Q: Which surface of VapC1, a ribonuclease from Mycobacterium tuberculosis, does this nanobody cover?

Target: MDECVVDAAAVVDALAGKGASAIVLRGLLKESISNAPHLLDAEVGHALRRAVLSDEISEEQARAALDALPYLIDNRYPHSPRLIEYTWQLRHNVTFYDALYVALATALDVPLLTGDSRLAAAPGLPCEIKLVR

Starting binder: QVQLVESGGGLVQAGGSLRLSCAASRSNVEIAFMGWYRQAPGKQRELVADIVGARMTRYADSVKGRFTIARDNAKNTAYLQMNSLKPEDTAVYYCNANIRKGGFRELWGQGTQVTVSS

In silico complex, binder last:
Amino acid sequence: MDECVVDAAAVVDALAGKGASAIVLRGLLKESISNAPHLLDAEVGHALRRAVLSDEISEEQARAALDALPYLIDNRYPHSPRLIEYTWQLRHNVTFYDALYVALATALDVPLLTGDSRLAAAPGLPCEIKLVR
Amino acid sequence: QVQLVESGGGLVQAGGSLRLSCAASRSNVEIAFMGWYRQAPGKQRELVADIVGARMTRYADSVKGRFTIARDNAKNTAYLQMNSLKPEDTAVYYCNANIRKGGFRELWGQGTQVTVSS
Repeated sequence: MDECVVDAAAVVDALAGKGASAIVLRGLLKESISNAPHLLDAEVGHALRRAVLSDEISEEQARAALDALPYLIDNRYPHSPRLIEYTWQLRHNVTFYDALYVALATALDVPLLTGDSRLAAAPGLPCEIKLVR
Repeated sequence: QVQLVESGGGLVQAGGSLRLSCAASRSNVEIAFMGWYRQAPGKQRELVADIVGARMTRYADSVKGRFTIARDNAKNTAYLQMNSLKPEDTAVYYCNANIRKGGFRELWGQGTQVTVSS
């Protein structure tokens, strides 16, 4: 896998996770060109906030993750009208947030890297899914 | 510099067919979206059809069932097959593409005239 789109849950796992999936994700992101919609940064920030408030990670760990995030993801894309139109086409297949990542992966002709097995099992997606658990 | 080159326009009688082509001037460009817009005299430019990936497409309601968009990724070329043409289809047809360059960068062709006579 030379290039991918990556969802927010996978990025949070790569940045702050301790398990086998986090190690795999860090390796994959190091070896590939990573892409995401701008939404990714807000979703990651939100997840890190929740993890700090629930004592799953320290404030120092969350700060380090936020500092690393700009360098972990190589390219970011605006939610242009054309991208949103294809996201909307997928509204019956997956949630709108998930559809945004799927539409971007389709437009770039690259797989979507995710830890979400329900997304990977969803029928009728126009892009390849790479599941990491 | 990447340019979009349209061809295939012209004069045709109602009920006839035309095929428009739009080719990118360079083969090493990554194109995310390709499509066709049209502008009739005194009207605003409107979407006709576009395509992303292998087979995700959009069509204006006025052309559904009559027009088909396809793309040949190896040639960076889009085709618009226009069947059952009506005088109302008379317009300048513009190719549009979004290329992958620091995000998405939009390109427009110069336009090709389609005239449908009754």

A: Mainly a helical patch, where the target's charged R82 and E85 lie beside Y86 and the nonpolar L83, L90 and A107. Numbering is sequential along each chain and follows no antibody scheme. All structures and outcomes here are computed, and none is measured. Each variant is built on and compared with the template, the best design so far.

Q: Would F33->D in the binder's CDR1 mature affinity?

A: No, predicted affinity erodes sharply. F33 rests against the target's R82, L83, Y86 and A107, and with aspartate the binder cannot be placed reliably. A small charged group probably cannot replace the ring, even near an arginine.

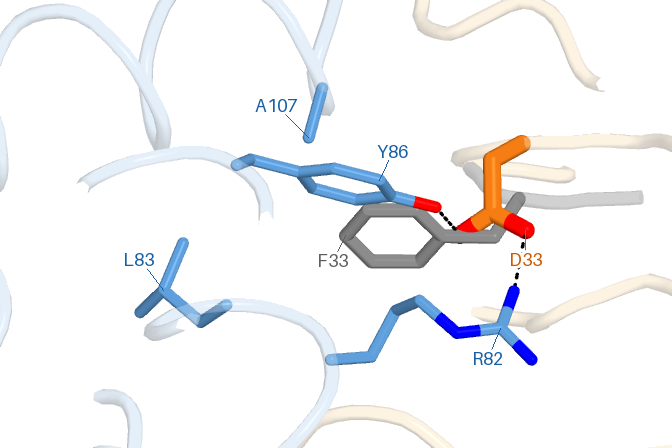
F33->D, with the old side chain gray, the new one orange, and target residues R82, L83, Y86 and A107 blue. Here and below, any dashes link polar atoms that lie close in one sampled model; some don't hold up in repeat predictions, and the text doesn't count them.

Q: Is binding preserved, improved or reduced following N96->Y in CDR3?

A: Roughly preserved in the prediction, so N96 stays. Tyrosine keeps the hydrogen bond to target R82 and also leans against it, while binder D50 loses its salt bridge there. Gains and losses may cancel.

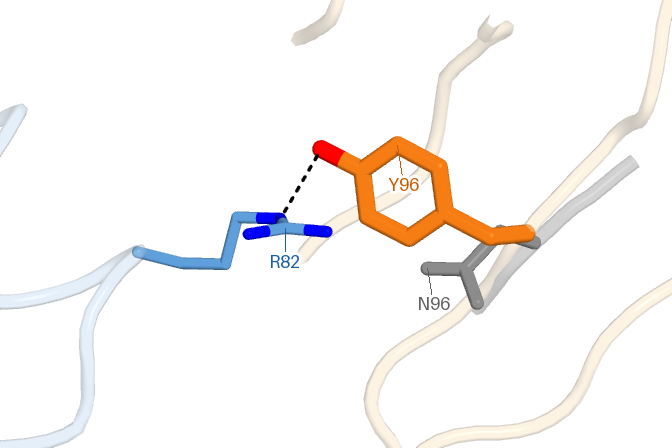
N96->Y beside target R82.

Q: How would you describe the impact of F33->L with R58->K in CDR2?

A: Most likely very negative, as no dependable complex is predicted. In the template, binder R58 touches target Y86 and forms a salt bridge with E85. Both substitutions keep the general chemistry but change shape, and this variant cannot separate their effects.

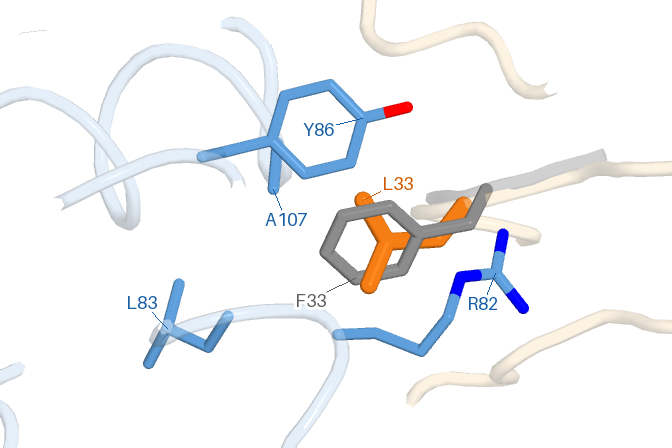
F33->L among target R82, L83, Y86 and A107.

Q: Would M34->W in CDR1 with G53->A in CDR2 count as affinity-maturing?

A: Yes, predicted affinity rises, and both enter the template. M34 has no steady target contact, W34 only grazes R82, and position 53 brushes target T106 before and after. Binder D50 gains packing against R82, but these contacts hardly explain the improvement or show which substitution matters.

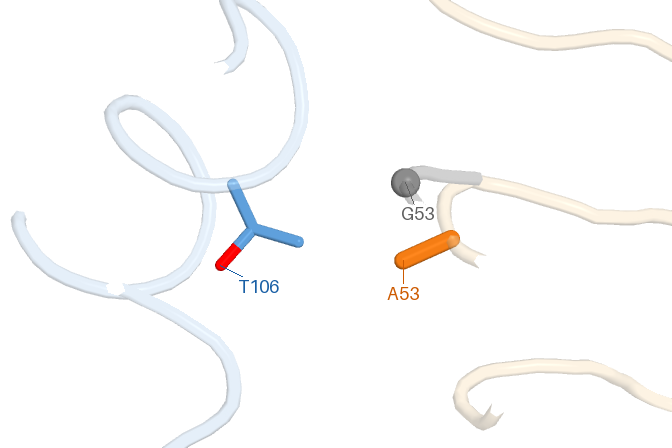
G53->A next to target T106.

Q: What happens to binding with F33->L alone?

A: It is greatly reduced in the model, so F33 stays. Leucine still reaches target R82 and Y86 but loses L83 and A107. Binder A32 and M56 also lose their contacts with target A107 and L90, respectively. Being hydrophobic seems insufficient here without the ring's breadth.

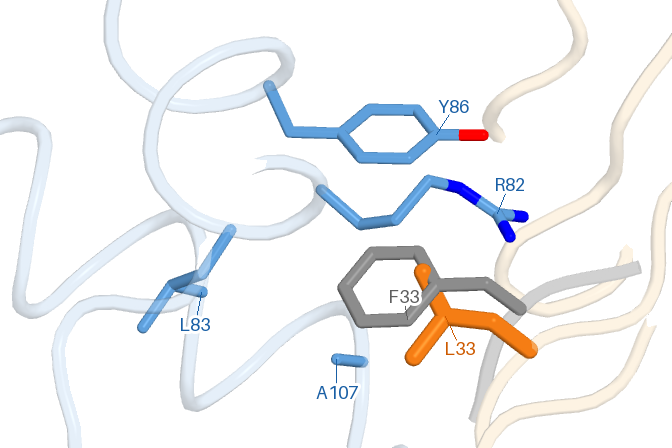
F33->L with target R82, L83, Y86 and A107.

Q: What impact do D50->N and T57->S have together in CDR2?

A: A strongly negative one is predicted. D50 forms a salt bridge with target R82 and hydrogen bonds with Y86. Asparagine stays against Y86 but bonds to target E85 instead, while position 57 remains at the fringe. Binder E106 gains a salt bridge to R82, and binder R58 loses packing against E85 and Y86. The missing charge is a plausible cause, though it is not isolated.

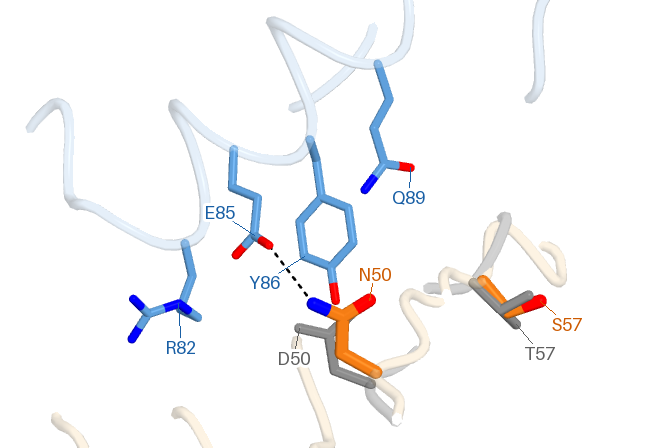
D50->N and T57->S with target R82, E85, Y86 and Q89.

Q: Does affinity mature when D50->N accompanies R100->Y in CDR3?

A: No, it is expected to fall steeply, and no convincing pose emerges. Binder R100 normally pairs with target E3, hydrogen bonds to N35 and Y77, and lies against Y77 and L108. The variant removes the charges behind two salt bridges, and either loss could matter.

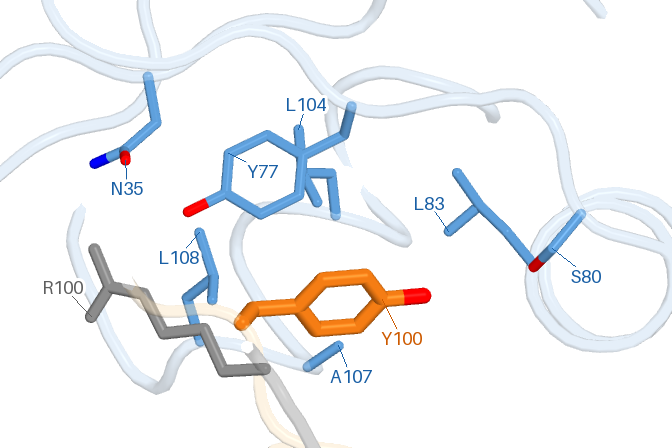
R100->Y amid target residues including N35, Y77 and L108.

Q: Does binding hold, rise or fall after W34->D with T57->M?

A: Predicted binding falls a long way, leaving the pose uncertain. Both original residues only skim the target, so their contacts do not explain it. Position 34 usually faces a nanobody's core, where a charge might disturb the fold.

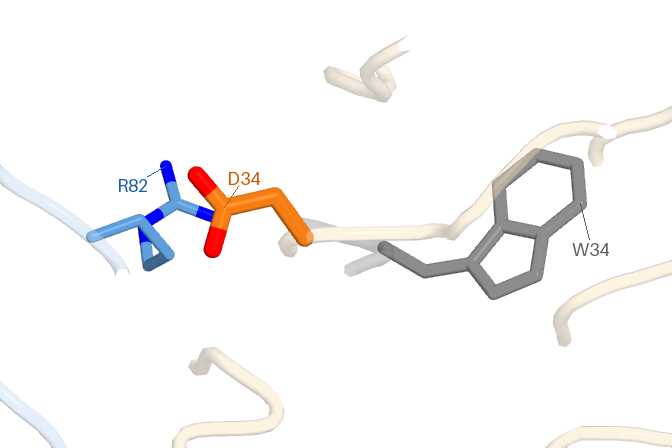
W34->D near target R82, with the variant laid onto the template's pose.

Q: How would you describe the effect of F33->S with W34->Y?

A: Very negative, by prediction, with no trustworthy placement of the binder. Position 34 stays aromatic, but serine is too small to cover the target surface that F33 spans. That fits the earlier F33 results, although tyrosine may contribute.

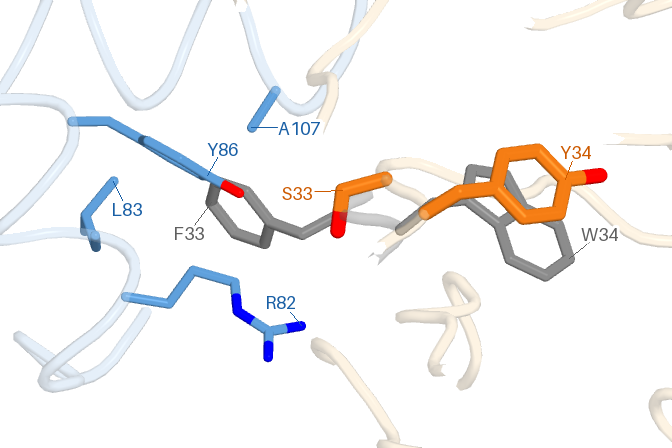
F33->S and W34->Y with target R82, L83, Y86 and A107.

Q: Would M56->S in CDR2 plus R100->Q be a maturing change?

A: No, computed affinity erodes badly, and the complex is unresolved. M56 lies across target Y86, Q89, L90 and P126, a reach serine lacks, and glutamine cannot keep the salt bridge to target E3. Two separate parts of the interface may weaken at once.

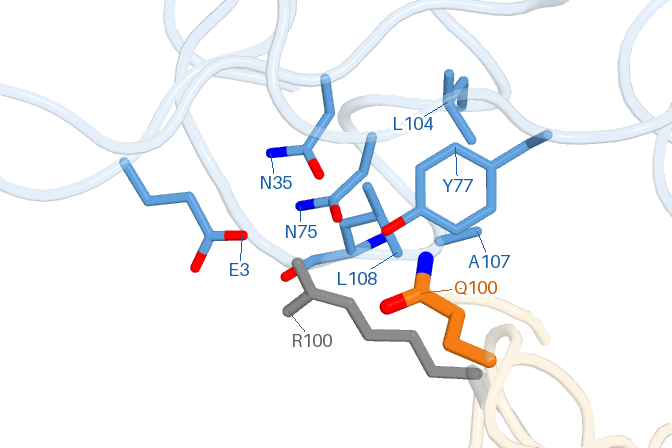
R100->Q laid onto the template's pose, near target residues including E3, N35, Y77 and L108.

Q: How does binding fare following F33->E with R100->Q?

A: It is heavily reduced in the prediction, with no credible pose. Glutamate brings charge to the ring's largely nonpolar seat, while glutamine removes the charge facing target E3. Either could be responsible.

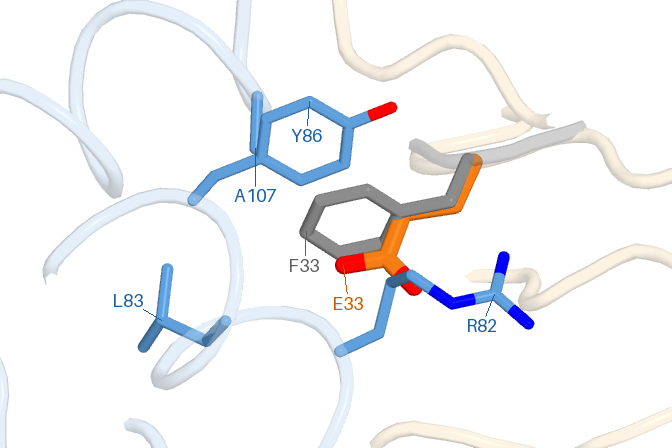
F33->E laid onto the template's pose, with target R82, L83, Y86 and A107.

Q: What is the impact of R58->I?

A: Positive, the prediction suggests, and I58 joins the template. Isoleucine still rests on target E85 and Y86, giving up the E85 salt bridge but removing a positive charge close to target R82. Relief of that repulsion may outweigh the loss. Elsewhere in the binder, V52 gains a backbone hydrogen bond to Y86, N98 settles against R82, and Y37 loses its bond to R82.

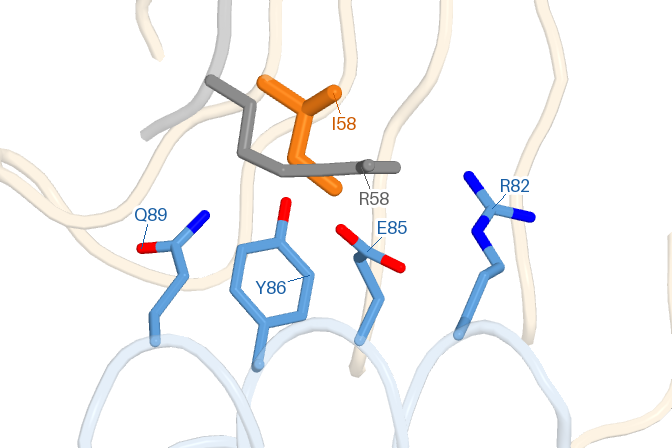
R58->I with target R82, E85, Y86 and Q89.

Q: Would I58->V with N98->A in CDR3 mature affinity?

A: Yes, modelled affinity improves, and both are carried forward. Valine keeps the contacts with target E85 and Y86. Alanine gives up N98's hydrogen bond and packing with target R82, which now forms a salt bridge with binder E106, and binder V52 loses its backbone bond. Alanine may make room for the new pairing, but neither substitution is tested alone.

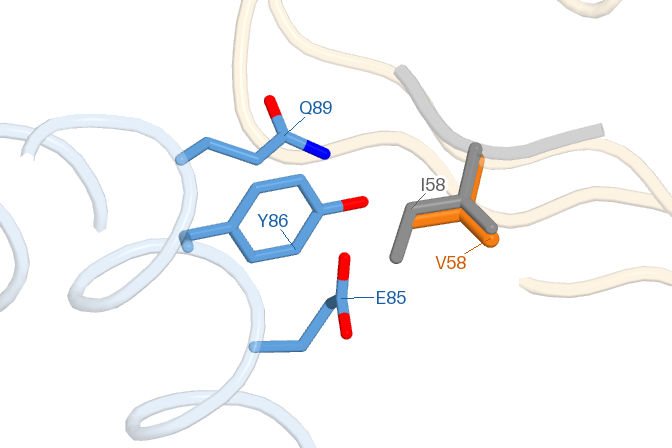
I58->V beside target E85, Y86 and Q89.

Q: Is binding preserved, improved or reduced by R55->K with V58->I, both in CDR2?

A: Sharply reduced, according to the model. R55 has no steady target contact, whereas lysine touches target P126 and hydrogen bonds to its backbone. Isoleucine meets the same target residues as valine. With contacts apparently gained, the drop is unexplained, and the template stands.

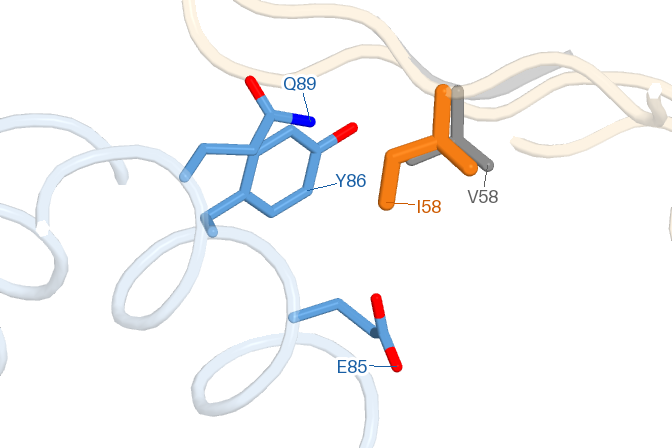
V58->I beside target E85, Y86 and Q89.

Q: How would you describe the impact of D50->V?

A: Most likely severely negative, with no reliable pose predicted. Valine's side chain can supply neither the salt bridge to target R82 nor the hydrogen bond to Y86. As a lone substitution, it points directly to the value of aspartate here.

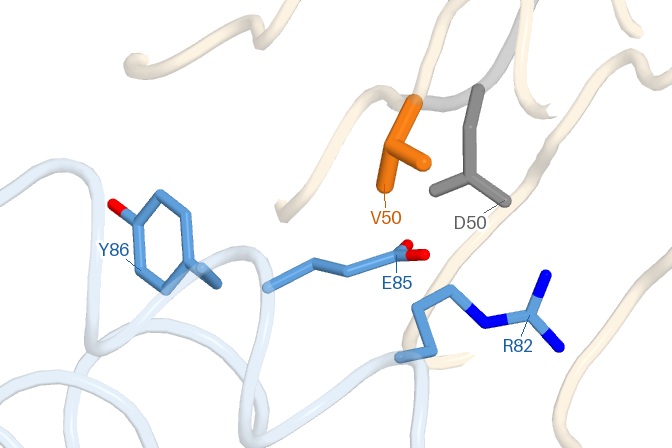
D50->V with target R82, E85 and Y86.

Q: Which design comes out best overall?

A: The one carrying M34->W, G53->A, R58->V and N98->A. Its predicted binding is far better than the starting design's, and its interface is modelled with confidence.

Final binder: QVQLVESGGGLVQAGGSLRLSCAASRSNVEIAFWGWYRQAPGKQRELVADIVAARMTVYADSVKGRFTIARDNAKNTAYLQMNSLKPEDTAVYYCNAAIRKGGFRELWGQGTQVTVSS

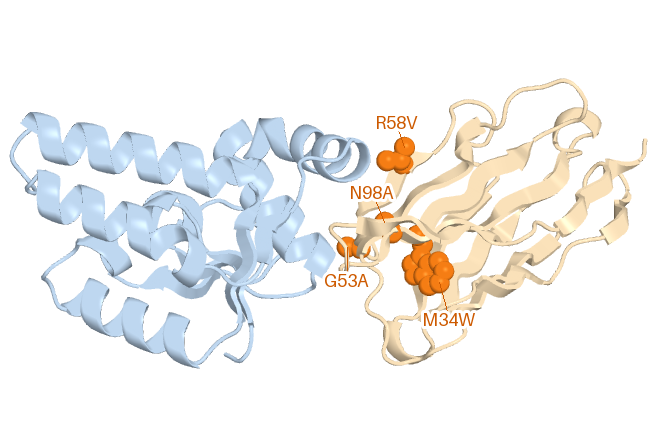
The whole final complex, with the target pale blue, the binder pale orange, and side chains that differ from the start as orange spheres.

Q: What does this target want from a binder?

A: The predictions favor phenylalanine at binder position 33, spanning target R82, L83, Y86 and A107, and aspartate at 50, engaging R82 and Y86. Target R82 appears to suit acidic partners, the binder's D50 and E106, with an uncharged, branched side chain nearby at 58. The best design also keeps the long, nonpolar M56 over target Y86, L90 and P126, and the positive R100 facing target E3, although neither is varied alone. Its W34 and A53 are supported only as a pair, as are V58 and A98.

The predictions disfavor smaller or charged residues at 33, losing the acid at 50, and a positive charge at 58. They also give no reason to chase contacts for their own sake, since variants that add them can stay level or fall.